# Minibinder mutations against an IS200-like transposase domain

The target is a transposase IS200-like domain-containing protein from Eubacteriales: MLLDLPQRKLQRLKNYDYSQNGAYFVTICTQKQLQLFGKIENKILVLNNAGRMVLDKFAQIPEFYPNISVDKFVVMPNHLHAILMIQRIRTAQGPFPTMQLSDYIHRFKVLTTKLYIEGVRKDSYPPFDKKVWQKSYHDHIIRNEVEYRKIWEYIAINPLKWELDKYYSE

The starting design is an 80-residue minibinder: MKKTKGQKILEKFFKENGITYEDLVESGLLKEMAKELIKFSDEKDEEKYYKEFNEGSAALAILLFKEEEEFKKLVEKIKQ

Structure prediction before any mutation:
């Protein structure tokens, strides 16, 4: 098995209630798929300052918002892939809406756009064309452990398979 | 009990300024922070954006704006 999941993560996956909680594979792309975050040289991902900012802020989402974990993710030159696990809270009145997937993604885009603009003004980040991110994002509901493992592996090997990636550009 | 980065940011800010989260809401400063951040998004409905502006959003906004003189002045008005 190529999959190298830590034992604690495997245990958590077995206990995760996919019917009541959310598990999502998300892809967030730069506007016009511009390679804003770095490059891949000799199959090695090399993030620039903007890519490191995006990586740091995506990893920090659970530090600011409740009921979410960021499991596996990668920042590619022109997009980000991630697994997001969202727990629902139930009250005496039944399930109540908390932040939806779109809320977490939207706030991440706002935060990183503001920081990106500051970085361009300091000549630390490459300039972008009108917008950093595309308006939408791609998501796929992860329904079980088998599907989770396939996606986790896909994300883990994504830098090695960059030229085969549908987001590839020269 | 381990606190999140956002909780630590809020607690430090409130302690340093002698204010509460309710003070941010009632003064309108929380709404002004949301109004400034929406400028970096495709969302144009300020009321919708503010309705979803929670404590995590507030912590991030404070982190982003805390060194700005205009923000500091608004905080001082709340304390009075």
């Amino acid at each position: 098995m190529l999959l190298d999941l830590p034992q604690r993560k495997l245990q958590r996956l077995k206990n995760y209630d996919y019917s009541q909680n959310g598990a999502y594979f998300v892809t967030i792309c730069t506007q016009k798929q511009l390679q804003l975050f770095g490059k891949i040289e000799n199959k090695i991902l090399v993030l620039n300052n903007a890519g490191r900012m995006v990586l740091d802020k995506f990893a920090q989402i659970p530090e600011f918002y409740p009921n979410i974990s960021v499991d596996k993710f990668v920042v590619m030159p022109n997009h980000l892939h991630a697994i997001l696990m969202i727990q629902r809270i139930r009250t005496a009145q039944g399930p109540f809406p908390t932040m939806q997937l779109s809320d977490y993604i939207h706030r991440f885009k706002v935060l990183t756009t503001k920081l990106y603009i500051e970085g361009v003004r300091k000549d630390s980040y490459p300039p972008f064309d009108k917008k950093v991110w595309q308006k939408s994002y791609h998501d796929h509901i992860i329904r079980n452990e088998v599907e989770y493992r396939k996606i986790w592996e896909y994300i883990a090997i994504n830098p090695l398979k960059w030229e085969l990636d549908k987001y590839y550009s020269e | 009990m381990k606190k999140t980065k956002g909780q630590k940011i809020l607690e430090k800010f409130f302690k340093e300024n002698g204010i509460t989260y309710e003070d941010l809401v009632e003064s309108g400063l929380l709404k002004e922070m949301a109004k400034e951040l929406i400028k970096f998004s495709d969302e144009k409905d300020e009321e919708k954006y503010y309705k979803e502006f929670n404590e995590g959003s507030a912590a991030l906004a404070i982190l982003l704006f805390k060194e700005e003189e205009e923000f500091k002045k608004l905080v001082e008005k709340i304390k009075q």

The site is largely helical. The target's Phe64, Tyr65, Val110 and Leu111 offer hydrophobic surface, alongside Glu63, His106, Arg107 and Lys114. Each mutant is compared with the parent sequence, meaning the best design so far. All structures and binding outcomes here are computed, and none has been checked by experiment.

## Leu64 to Tyr

Changing Leu64 to Tyr is expected to reduce affinity sharply. In binder helix 5, the leucine rests against the target's Leu111, Lys114 and Leu115. The mutant has no reliable modelled pose, but a larger ring with a polar tip may fit this patch poorly.

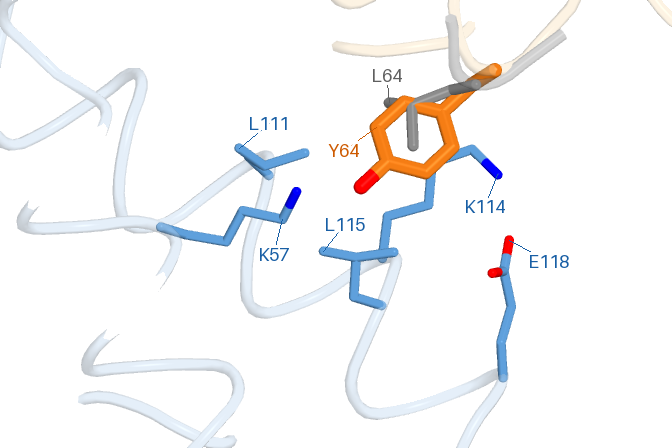
Leu64 to Tyr, with the old side chain gray, the new one orange, and target residues, including Leu111, Lys114 and Leu115, blue. The close-ups each come from a single predicted structure, whose polar contacts are dashed; the discussion ignores those that don't recur across predictions.

## Phe53 to Leu

Predicted affinity is lower with Leu in place of Phe53. This loop residue only grazes the target's Arg107, and the mutant cannot be placed with confidence, so the contacts leave the loss unexplained.

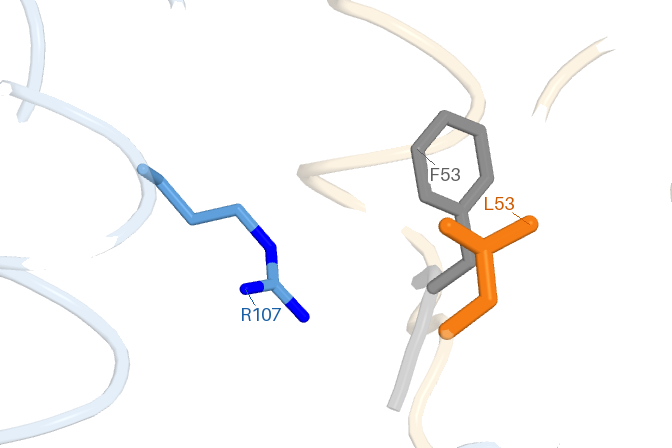
Phe53 to Leu beside the target's Arg107.

## Ser57 to Asp

For Ser57 to Asp, the predicted effect is strongly positive. The serine, in helix 5, hydrogen-bonds to the target's Arg107. Aspartate forms a salt bridge with that arginine, hydrogen-bonds to the target's Tyr65 and packs against both. A short acidic side chain appears well matched to a positive charge with a hydrogen-bond donor nearby. This mutant becomes the parent sequence.

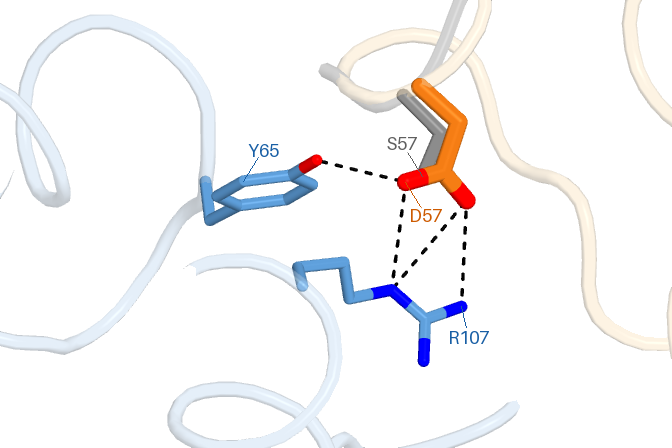
Ser57 to Asp with the target's Tyr65 and Arg107.

## Glu52 to Thr

Replacing Glu52 with Thr is expected to enhance affinity. In helix 4, the glutamate makes a backbone hydrogen bond to the target's Arg107 but lies near the like-charged Asp103. Threonine keeps that bond, adds another to Arg107 and removes the likely repulsion. The binder's Ser41 and Glu43 also gain contact with the target's His106, so the benefit may be partly indirect. Thr52 joins Asp57 in the parent sequence.

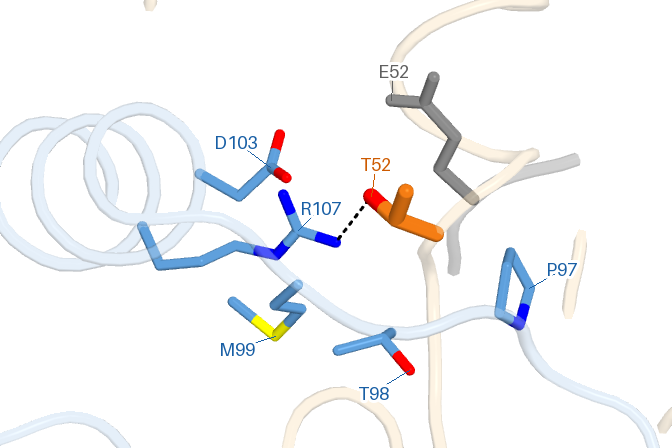
Glu52 to Thr near the target's Met99, Asp103 and Arg107.

## Thr4 to Arg

Thr4 to Arg leaves predicted affinity about the same. This loop threonine packs against the target's Glu63 and hydrogen-bonds to its backbone. Arginine bonds to the backbone of Pro62 instead and touches Glu63 and Pro66, while the binder's Lys5 loses a backbone bond to Glu63. The exchange seems roughly even, and Thr4 stays.

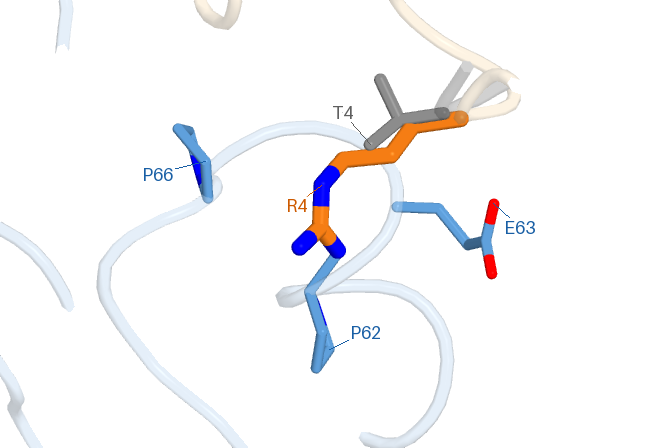
Thr4 to Arg with the target's Pro62, Glu63 and Pro66.

## Glu67 to Asp

Shortening Glu67 to Asp has essentially no predicted effect. Neither side chain makes a lasting target contact from this loop, and the charge is conserved. The parent sequence keeps Glu67.

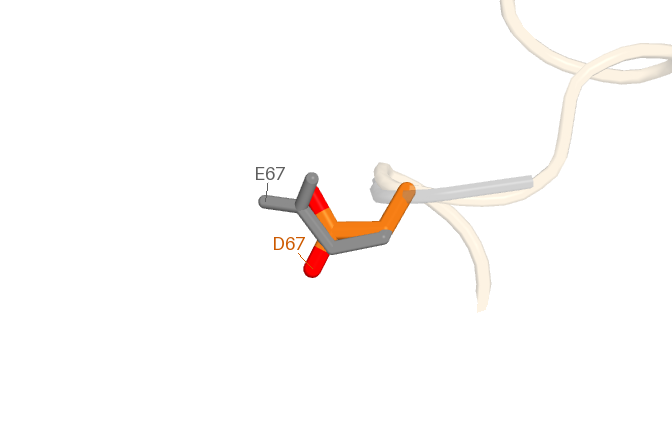
Glu67 to Asp, with no target residue near enough to draw.

## Gly56 to Phe

With Gly56 changed to Phe, predicted affinity is much lower. The glycine in helix 5 just brushes the target's Phe64 and Tyr65. Phenylalanine packs against both and against Pro66, but the binder's Lys5, Glu43 and Asn54 each lose an interaction. The ring probably needs more room than is available and displaces other parts of the interface.

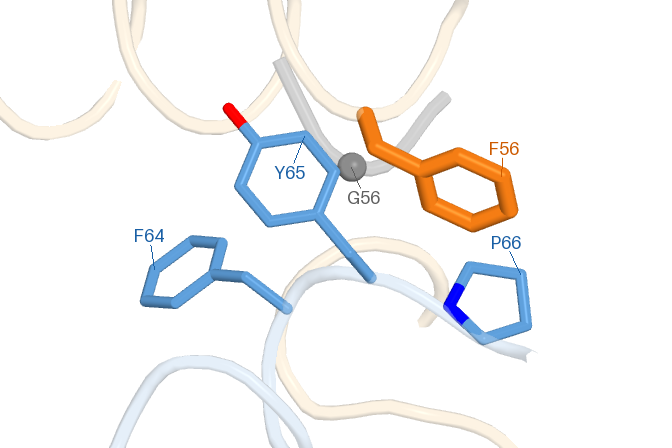
Gly56 to Phe beside the target's Phe64, Tyr65 and Pro66.

## Leu60 to Val

The predicted effect of Leu60 to Val is strongly negative. From helix 5, leucine reaches the target's Phe64 and Tyr65, whereas valine touches Arg107 and Leu111 instead. Valine is shorter and branches next to the backbone, which may keep it from the aromatic patch and also suits a helix less well.

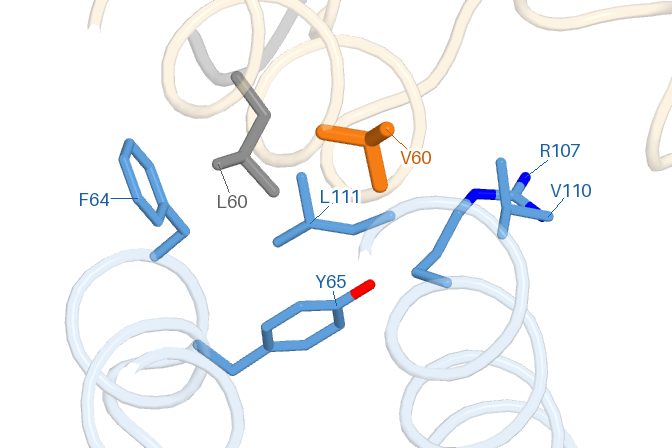
Leu60 to Val among the target's Phe64, Tyr65, Arg107 and Leu111.

## Ser41 to Pro

Proline in place of Ser41 is expected to reduce affinity greatly. The loop serine packs against the target's His106 and hydrogen-bonds to it. Proline touches Val110 instead, while the binder's Leu37 and Phe40 lose their packing there. Besides removing the hydrogen bond, the rigid ring may distort the end of helix 3.

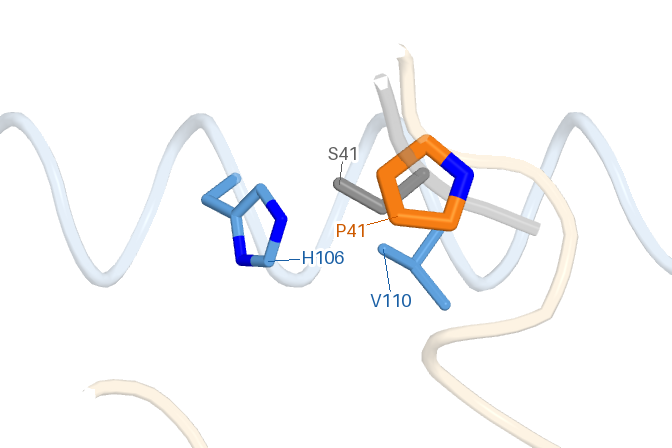
Ser41 to Pro with the target's His106 and Val110.

## Ser41 to Gln

Predicted affinity is far lower when Ser41 becomes Gln. Glutamine spreads across the target's His106, Lys109 and Val110, but lacks serine's hydrogen bond to His106. Polarity alone seems insufficient, perhaps because the longer side chain puts its amide in the wrong place.

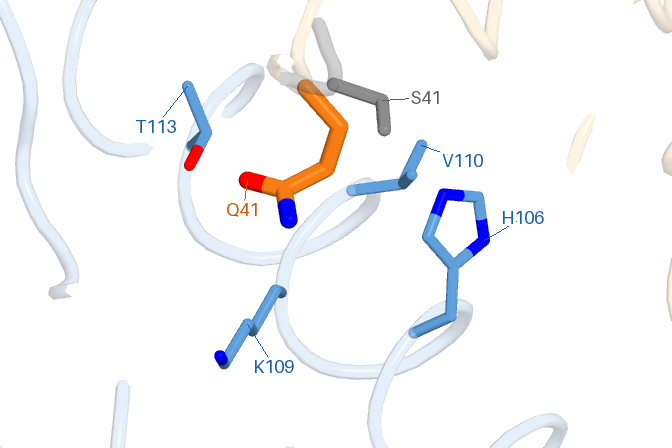
Ser41 to Gln near the target's His106, Lys109 and Val110.

## Asp57 to Lys

Reversing the charge, Asp57 to Lys, has a large negative predicted effect. Aspartate pairs with the target's Arg107 and hydrogen-bonds to Tyr65. No dependable pose emerges for the mutant, though a positive charge facing the arginine would plausibly turn attraction into repulsion.

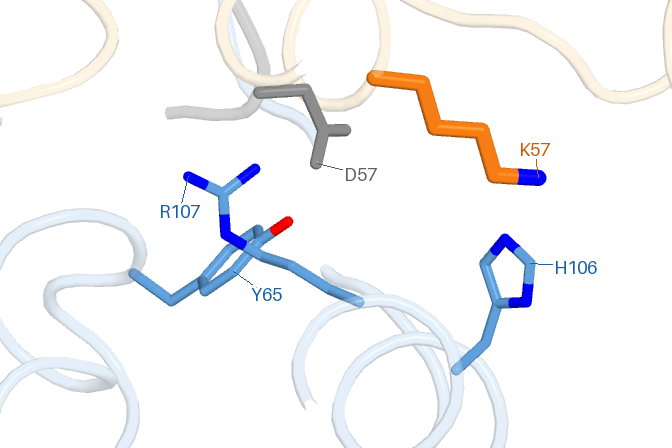
Asp57 to Lys with the target's Tyr65, His106 and Arg107.

## Phe65 to Pro

Mutating the binder's Phe65 to Pro is expected to reduce affinity. The phenylalanine lies against the target's Lys114, while proline holds no consistent contact. Interactions around the target's Glu63 also rearrange. The lost packing and proline's tendency to disrupt a helix, here helix 5, could both contribute.

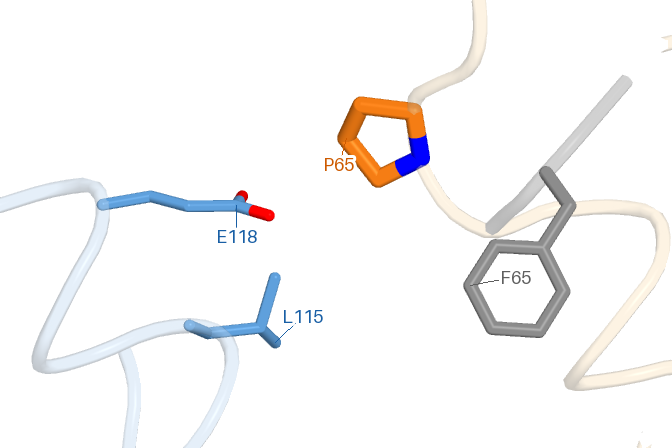
Phe65 to Pro near the target's Leu115 and Glu118, with the old binder superimposed on the new pose.

## Asp57 to Trp

Asp57 to Trp gives much lower predicted affinity. Tryptophan packs against the target's Arg107, Val110 and Leu111 and makes a backbone hydrogen bond to Tyr65, but the salt bridge is gone. The binder's Thr4 also shifts away from the target's Glu63. Hydrophobic bulk appears a poor substitute for a compact negative charge.

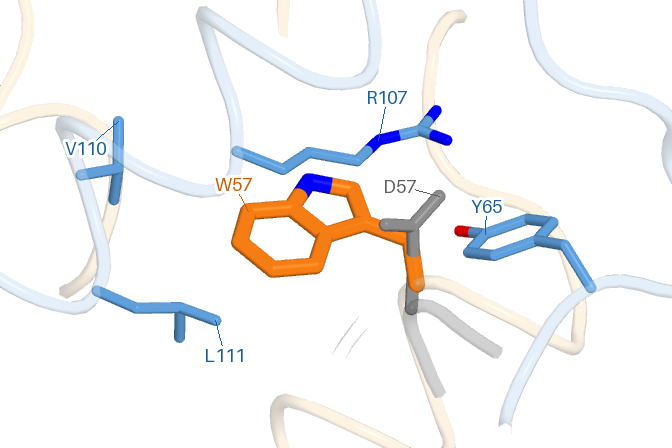
Asp57 to Trp among the target's Tyr65, Arg107, Val110 and Leu111.

## Phe65 to Tyr

Predicted affinity barely changes when the binder's Phe65 becomes Tyr. Both rings pack against the target's Lys114, suggesting that the aromatic face does the work and the hydroxyl adds little. Phe65 is retained.

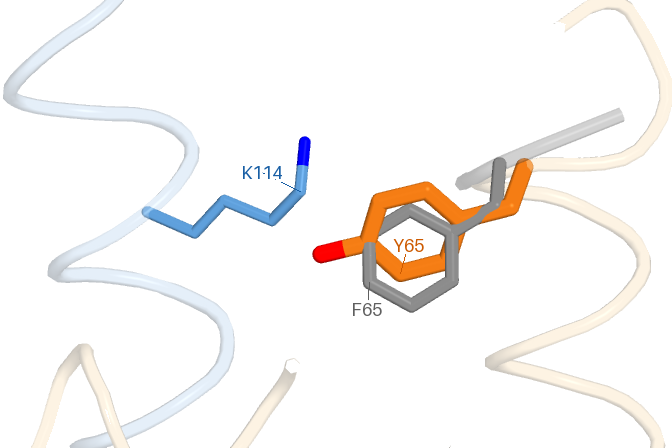
Phe65 to Tyr beside the target's Lys114.

## Ser41 to Val

For Ser41 to Val, the predicted effect is negative. Valine contacts the target's His106, Lys109 and Val110, but its side chain cannot hydrogen-bond. Proline, glutamine and valine all lose serine's bond to His106, which points to that bond as a useful feature.

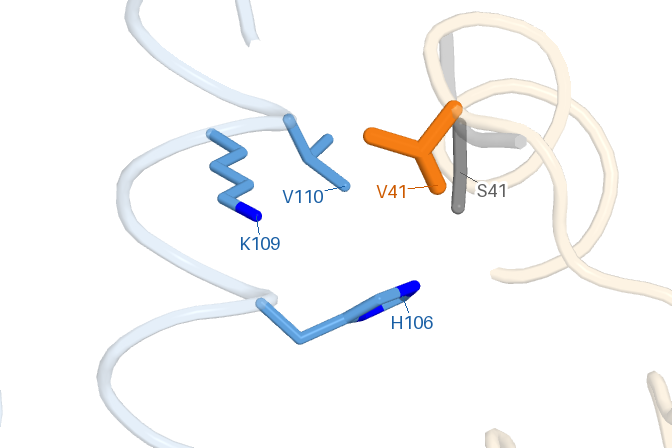
Ser41 to Val with the target's His106, Lys109 and Val110.

## Leu37 to Asn

Exchanging Leu37 for Asn lowers predicted affinity. In helix 3, leucine packs against the target's Val110, whereas asparagine only skims Lys114. The binder's Ile38 moves onto Val110, and Phe40 loses its hold on Val110 and Thr113. A polar amide probably suits this hydrophobic surface poorly, letting the helix shift.

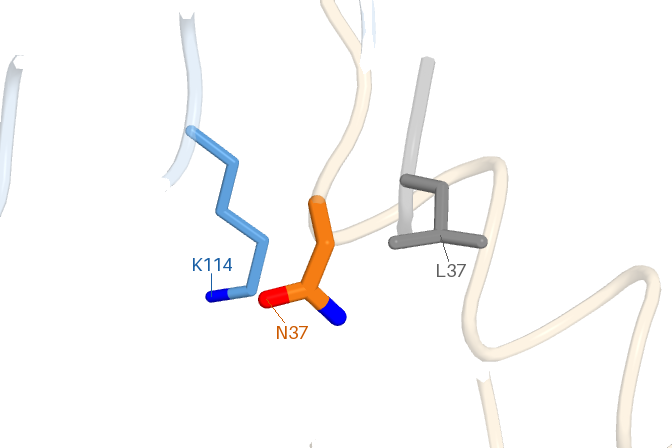
Leu37 to Asn near the target's Lys114, with the old binder overlaid on the new pose.

## Phe40 to Ala

Trimming Phe40 to Ala is expected to reduce affinity. The ring extends from helix 3 across the target's Val110, Thr113, Lys114 and Ile117. Alanine no longer reaches Ile117, and the binder's Leu37 loses contact with Val110. Less buried hydrophobic surface is the likely cause.

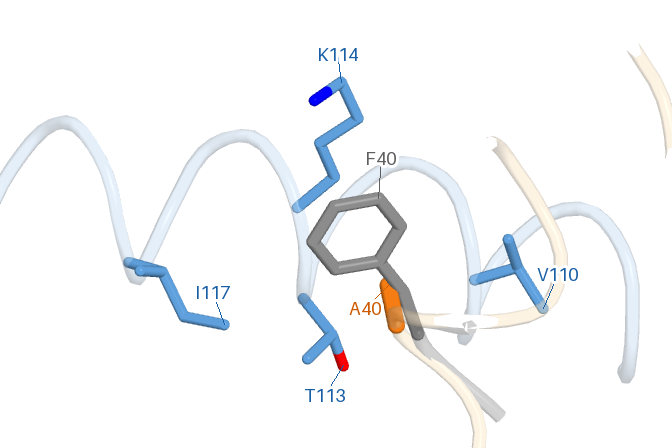
Phe40 to Ala with the target's Val110, Thr113, Lys114 and Ile117.

## Leu60 to Gln

Leu60 to Gln is roughly neutral for predicted affinity. Glutamine gives up leucine's contact with the target's Tyr65 but still reaches Phe64, which the binder's Leu63 now touches too. Set beside valine, this suggests that reach or helix compatibility matters more here than strict hydrophobicity. Leu60 stays.

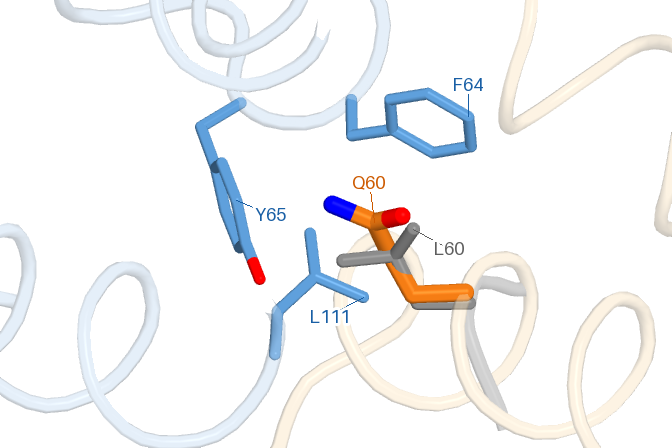
Leu60 to Gln near the target's Phe64, Tyr65 and Leu111.

## The resulting design

The best design carries Ser57 to Asp and Glu52 to Thr. Its interface is modelled with confidence, and its predicted affinity is much higher than that of the starting design.

Final sequence: MKKTKGQKILEKFFKENGITYEDLVESGLLKEMAKELIKFSDEKDEEKYYKTFNEGDAALAILLFKEEEEFKKLVEKIKQ

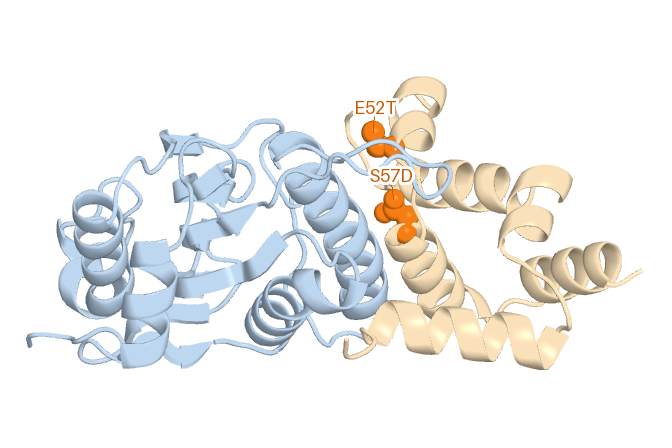
The final complex, with the target pale blue, the binder pale orange and the mutated side chains as orange spheres.

## What this target wants from a binder

Around the target's Arg107, the predictions favor well-placed polar groups: aspartate at binder position 57, which also bonds to the target's Tyr65, and neutral threonine at 52, where glutamate sits too near the target's Asp103. They favor serine at 41 for its hydrogen bond to the target's His106.

For packing, they favor the binder's Leu37 and Phe40 over the target's Val110, Leu64 against Leu111 and Lys114, and Phe or Tyr at 65 against Lys114. Binder position 60 does best with a side chain that reaches the target's Phe64, such as Leu or Gln. Phe53 is worth keeping, though the reason is unclear, while positions 4 and 67 tolerate the changes tried.

The predictions disfavor positive charge or a bulky ring at binder position 57, large rings at 56 and 64, proline at 41 and 65, and valine at 60. Extra contacts at one position tend not to help when they cost a salt bridge, a hydrogen bond or the fit of the surrounding interface.